The target was the hypersensitive response-inducing protein from leotiomyceta.

Target sequence: MKFFMTAVSAAAVASATAVFSVSDFSASCIPHSSQCSYSFGVLQPGTMETTPVQCSKMLTASGTSNLPDVTDGTCENSSRTWTVTRSDAGLVFTVSQQVTPSSFQTGTYTIPADQLAVATQPNAQVESYTGPTSFDLN

Starting nanobody, numbered sequentially along the chain: QVQLVESGGGLVQAGGSLRLSCAASRSVTRILANGWYRQAPGKQRELVADIFENGIINYADSVKGRFTIARDNAKNTAYLQMNSLKPEDTAVYYCNAYIRLGHYEDLWGQGTQVTVSS

Modelled complex:
């Protein structure tokens, strides 16, 4: 009887772990107001972190009722910062965290422009995010 | 589907107090803003107070120092405490909420009458 040795290749799975995981993402301008709101949870996957850090900002709309750029986003009880920058492709959303005195960990996701809708409400038109509430930053 | 239900209106003498409540008829994912508006006979609806989810509050000048808006996120309820009421506060009071329930909705209550007698 011939013995067949099946080679079991241990594939070293290079973890495609995202830099950050975003949850409960919300972005909308508010009717009857000049204000827009960003809010989300963020965690670092593949770590001991199990509770998302909460991050939010309310600020004046861009133009009539559009989601504005954010240059100074902060998070509760965390050194994480975040930015939003409008581009032709949509909103470039970035979260950064200092990991040593001289290094940062940064994750980015471009929110597609087709996930930004202007809802026509009686007497109010506002831009809002209509896409998935969870996504990764890479 | 979601309705806002006002309560706490009524008749009160000048100098008295009322507390209005505004509750969502069922759970919502988030409430981004709550507001109270009023409309007196022959007048346009006007903002009385609003509160945003980040805690920012605005008051109409005519009610500053007398009215207080608050929200209870656990109960999806907003409140308007109205003190030192004056006959000119007589109006129908409407609550407003900008909510998220899968999508964003700008909701209005049916209104509650507040009448302040001299």
């Amino acid at each position: 009887m011939k013995f067949f040795m099946t080679a079991v290749s241990a594939a070293a799975v290079a973890s495609a772990t995202a830099v950050f995981s975003v949850s409960d993402f919300s972005a909308s301008c508010i009717p009857h107001s000049s204000q827009c709101s960003y809010s989300f949870g963020v965690l670092q996957p593949g770590t001991m972190e199990t509770t998302p850090v909460q991050c939010s900002k309310m600020l004046t709309a861009s133009g009539t009722s559009n989601l504005p750029d954010v240059t100074d986003g902060t998070c509760e009880n965390s050194s994480r910062t975040w930015t939003v920058t409008r581009s032709d492709a949509g909103l470039v959303f970035t979260v950064s965290q200092q990991v040593t005195p001289s290094s940062f960990q940064t994750g980015t996701y471009t929110i597609p422009a087709d996930q930004l809708a202007v809802a026509t409400q009686p007497n109010a038109q506002v831009e809002s995010y209509t896409g998935p509430t969870s996504f990764d930053l890479n | 589907q979601v309705q806002l239900v006002e309560s706490g209106g009524g008749l009160v003498q000048a100098g008295g107090s009322l507390r209005l409540s505004c509750a969502a008829s069922r759970s919502v994912t988030r409430i981004l803003a709550n507001g109270w508006y009023r409309q007196a006979p022959g007048k346009q609806r006007e903002l009385v107070a609003d509160i945003f989810e980040n805690g920012i509050i605005n008051y109409a000048d005519s009610v500053k120092g007398r009215f207080t808006i608050a929200r209870d996120n656990a109960k999806n309820t907003a409140y308007l405490q109205m003190n030192s009421l004056k006959p000119e506060d007589t109006a129908v009071y409407y609550c407003n909420a900008y909510i998220r329930l899968g999508h964003y909705e700008d909701l209005w209550g049916q209104g509650t009458q507040v009448t302040v007698s001299s």

All structures and binding effects reported here were computed, and none should be taken as an experimental finding.

## Variant 1: R30K

Taken on its own, R30K appeared to disfavor predicted binding. In CDR1, R30 had hydrogen-bonded to target strand residues S26 and S39, whereas lysine only grazed them and D24. Binder Y104 also lost its hydrogen bond to S26. Arginine's broad guanidinium group probably bridged the serines better than a single amine could.

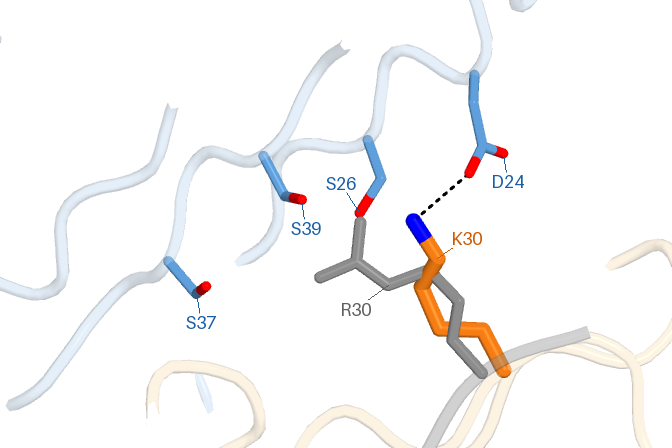
R30K beside target D24, S26, S37 and S39, with the old side chain gray, the new one orange and target residues blue. These views use one predicted model apiece and draw its polar contacts as dashes; the text goes by what most predictions agree on, which may be fewer bonds.

## Variant 2: Y104T

When Y104T was applied, predicted binding fell sharply. The CDR3 tyrosine had rested on target S28 and S128 while hydrogen-bonding to S26 and the A27 backbone. The variant could not be placed reliably on the target, perhaps because threonine was too short to cover these strands.

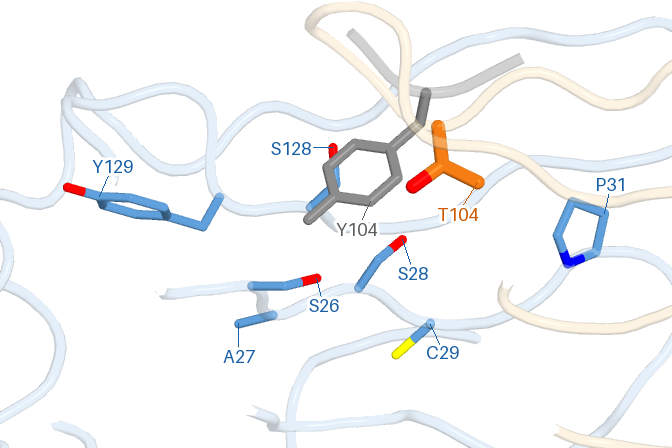
Y104T, overlaid on the earlier pose, near target S26, A27, S28 and S128.

## Variant 3: D106F

Predicted binding after D106F was much weaker. In CDR3, D106 had lain against target loop residue P31 and hydrogen-bonded to H32. Phenylalanine adds bulk and cannot supply that bond, either of which could explain why no dependable complex emerged.

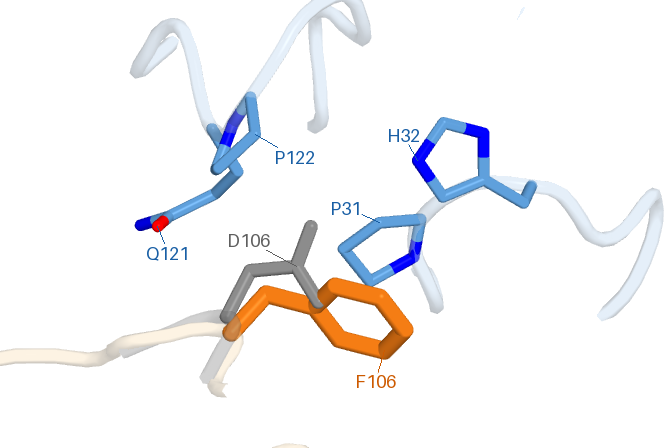
D106F near target P31, H32, Q121 and P122.

## Variant 4: Y98W

Y98W left the modelled hold on the target far looser than the incumbent's. Y98, in CDR3, had hydrogen-bonded to target S28 and nestled against I30 and P31. Tryptophan gave no trustworthy pose, suggesting that a larger ring without the hydroxyl fitted this junction of strand and loop poorly.

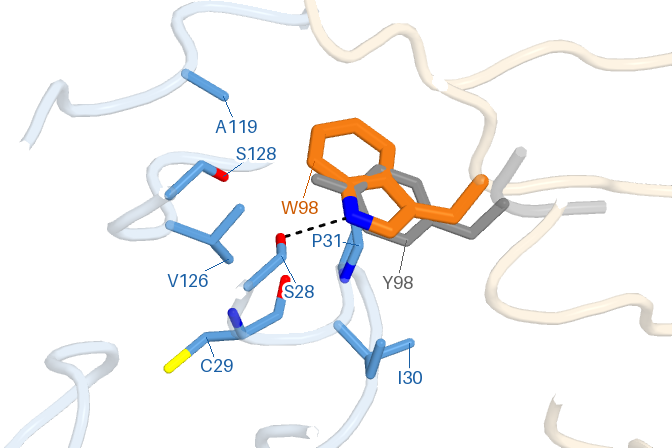
Y98W near target S28, I30, P31 and V126.

## Variant 5: Y98R

Against the incumbent, Y98R was predicted to lose heavily on binding, and its placement was uncertain. Arginine can donate hydrogen bonds, but its flexible, charged side chain was presumably a poor replacement for a ring beside the nonpolar I30 and P31 of the target.

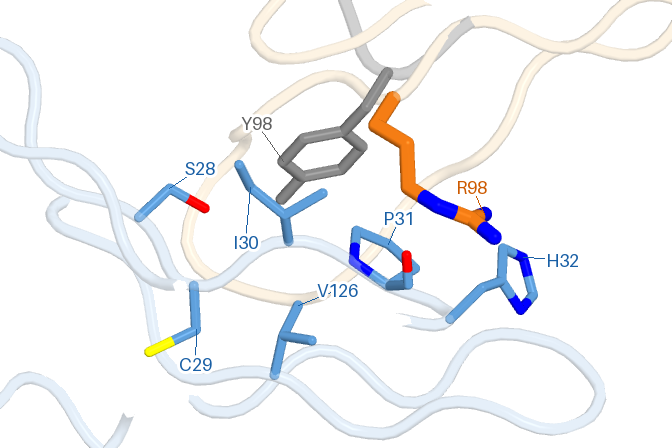
Y98R, overlaid on the earlier pose, near target S28, I30, P31 and H32.

## Variant 6: Y104F

By itself, Y104F appeared to favor predicted binding, and the variant became the incumbent. Removing the hydroxyl eliminated the hydrogen bonds to target S26 and A27, and binder R30 lost its bond to S39. The ring, however, stayed against target S28 and S128 and now also lay on A27. Aromatic packing thus seemed to matter more here than polar contacts, which may not have repaid the cost of stripping water from the hydroxyl.

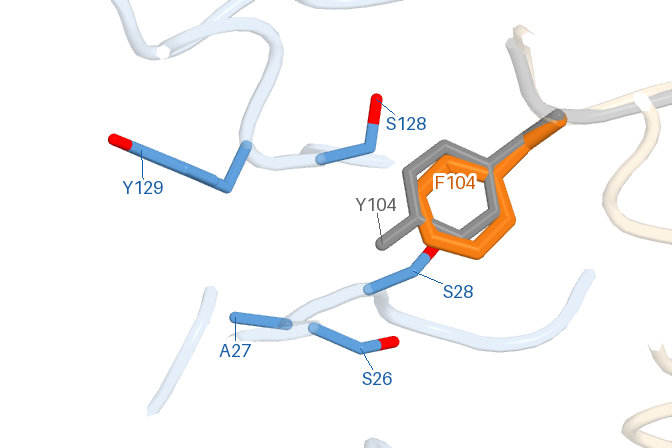
Y104F near target S26, A27, S28 and S128.

## Variant 7: Y98L

With Y98L applied to the new incumbent, predicted binding dropped steeply and no convincing pose was found. The tyrosine had contacted target S28, I30 and P31, with a hydrogen bond to the serine. Leucine kept nonpolar character but lacked the ring and hydroxyl, so hydrophobicity alone appeared insufficient.

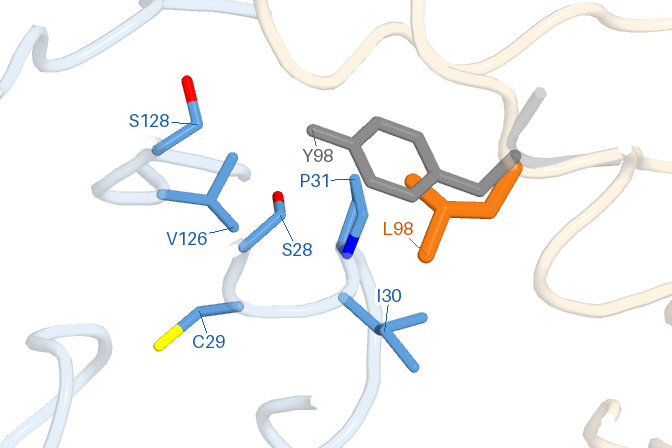
Y98L, overlaid on the earlier pose, near target S28, I30 and P31.

## Variant 8: F52W

Binding after F52W was computed to be far weaker. F52, in CDR2, had fitted against target I30, S33 and M58, a largely nonpolar patch well suited to a phenyl ring. The variant's orientation was unresolved, possibly because the larger indole crowded this patch.

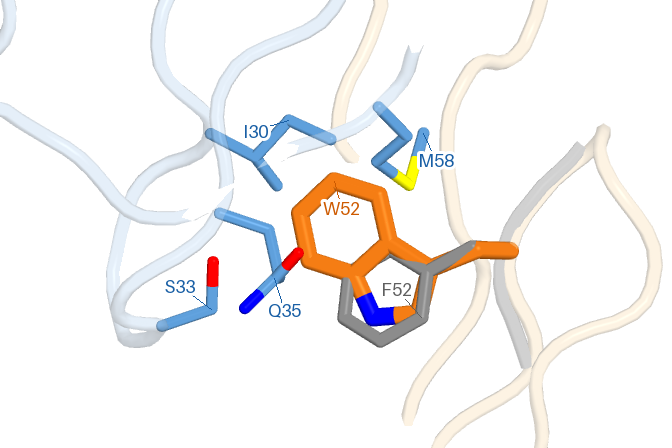
F52W, overlaid on the earlier pose, near target I30, S33, Q35 and M58.

## Variant 9: Y98W

Y98W, now combined with F104, left the predicted hold much looser than the incumbent's. Again no reliable complex replaced the one in which tyrosine engaged target S28, I30 and P31. The change at binder position 104 had apparently done nothing to accommodate tryptophan here.

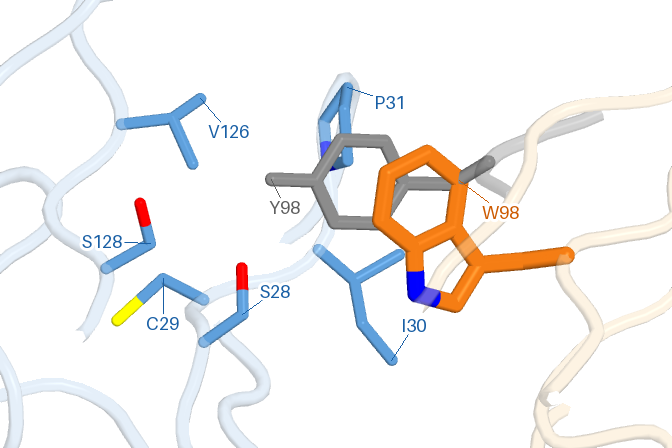
Y98W near target S28, I30, P31 and S128.

## Variant 10: F104L

Compared with the incumbent, F104L lost by a wide margin in predicted binding. Phenylalanine had covered target A27, S28 and S128, whereas leucine yielded no credible pose. Together with the threonine result, this suggested that these small strand residues called for a flat aromatic face.

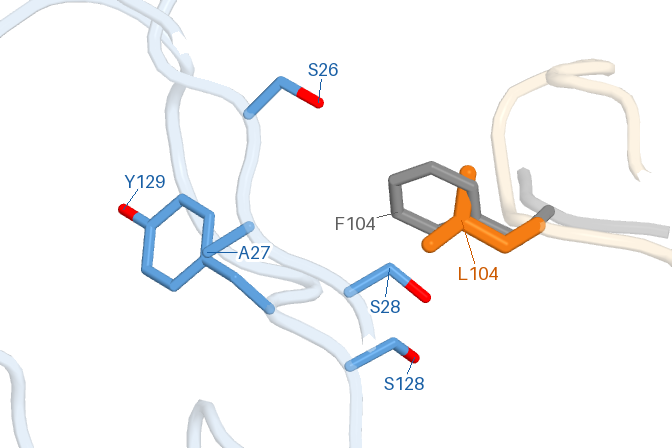
F104L, overlaid on the earlier pose, near target A27, S28 and S128.

## Variant 11: D106I

On its own, D106I appeared to disfavor modelled binding strongly, leaving the binder's position in doubt. In the incumbent, aspartate touched target P31 and Q121 and hydrogen-bonded to H32. Since both isoleucine and the larger phenylalanine fared badly, loss of the histidine's polar partner was a likelier explanation than bulk alone.

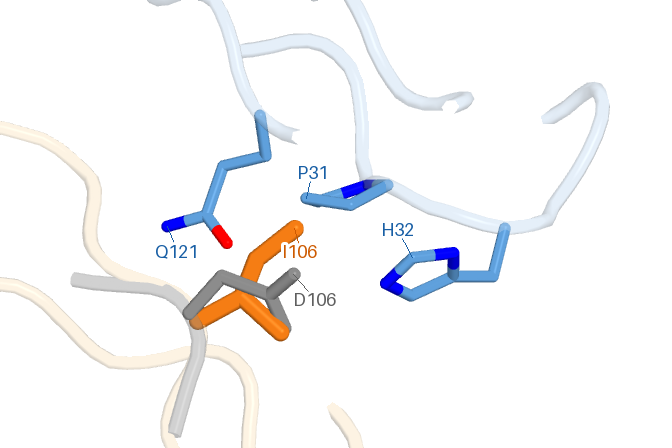
D106I near target P31, H32 and Q121.

## Variant 12: Y98G

Once Y98G was introduced, predicted binding went down markedly, with no well-defined complex. Glycine removed the whole side chain that had met target S28, I30 and P31, and may also have made CDR3 more flexible. Every replacement tried here pointed to a need for tyrosine's combination of shape and hydroxyl.

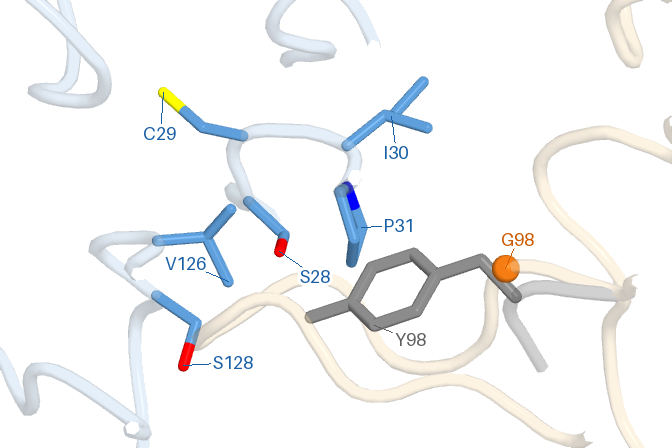
Y98G, overlaid on the earlier pose, near target S28, I30 and P31.

## Variant 13: R100Y

Predicted binding after R100Y was stronger, and the substitution was carried forward. In CDR3, arginine had hydrogen-bonded to the backbone of target F25 and leaned on S26; tyrosine retained only the packing on S26. The contacts did not account for the gain, although a rigid, uncharged ring may have been less costly to settle against the strand.

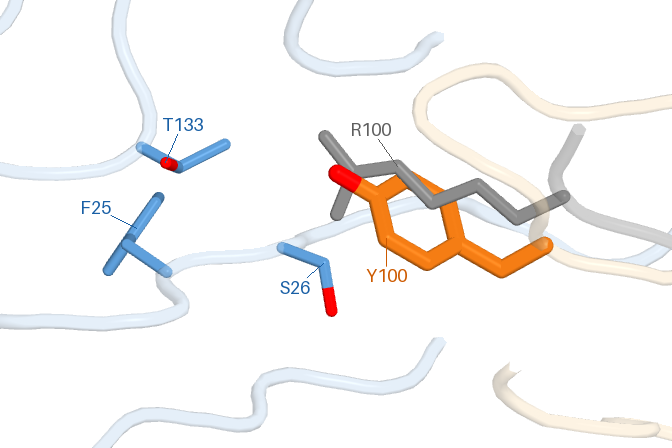
R100Y near target F25, S26 and T133.

## Variant 14: E105A

E105A left the modelled hold about as it was, and the incumbent was retained. Neither glutamate nor alanine at this CDR3 position made persistent contact with the target, consistent with a side chain that contributed little despite lying between binder F104 and D106.

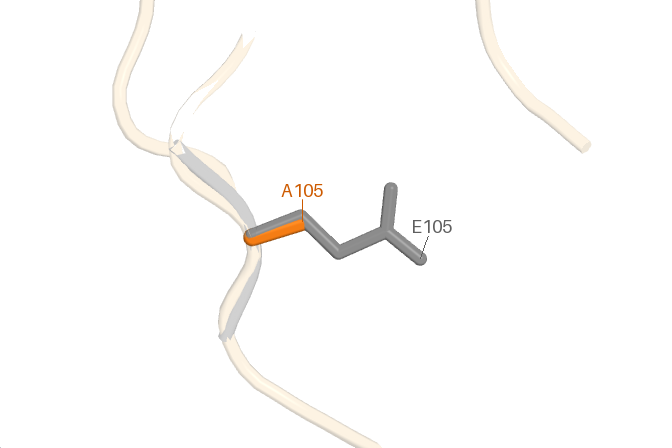
E105A, with no target residue close enough to be drawn.

## Variant 15: I56D

Against the incumbent, I56D won on predicted binding and was kept. Neither isoleucine nor aspartate at this CDR2 position touched the target consistently, so direct contacts left the gain unexplained. An effect on loop conformation or overall charge was possible.

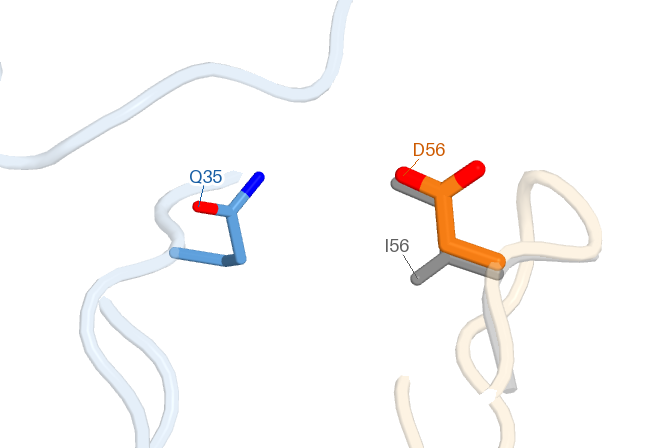
I56D near target Q35.

## The final design and the target's preferences

The best design carried Y104F+R100Y+I56D. It was predicted to bind far better than the starting nanobody, with a confidently modelled interface.

Final sequence: QVQLVESGGGLVQAGGSLRLSCAASRSVTRILANGWYRQAPGKQRELVADIFENGDINYADSVKGRFTIARDNAKNTAYLQMNSLKPEDTAVYYCNAYIYLGHFEDLWGQGTQVTVSS

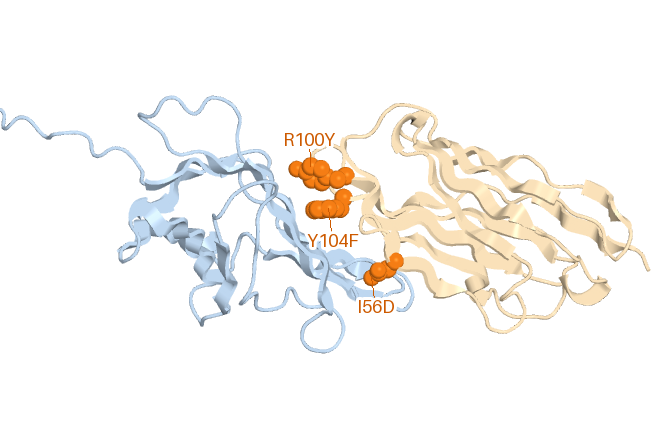
The whole final complex, with the target pale blue, the binder pale orange and side chains that differ from the start shown as orange spheres.

The predictions favored aromatic rings along the target's S26–S28 strand and the adjoining loop. Binder position 104 was best served by phenylalanine over target S26, A27, S28 and S128, and position 100 by tyrosine against S26. Position 98 called for tyrosine, bonded to target S28 and packed against I30 and P31. Position 52 preferred phenylalanine to tryptophan against target I30, S33, Q35 and M58. Binder L32, N54 and framework W108 also met target I30, M58 and H32, respectively, but were never varied.

The favored polar anchors were binder D106, paired with target H32, and R30, which in the final model bonded to target S26 and S37. Outside the steady contacts, aspartate was preferred to isoleucine at binder position 56, and alanine was tolerated at 105. The predictions argued against tryptophan at binder position 52, every tested replacement of Y98, nonaromatic residues at 104, hydrophobic residues at 106 and lysine at 30.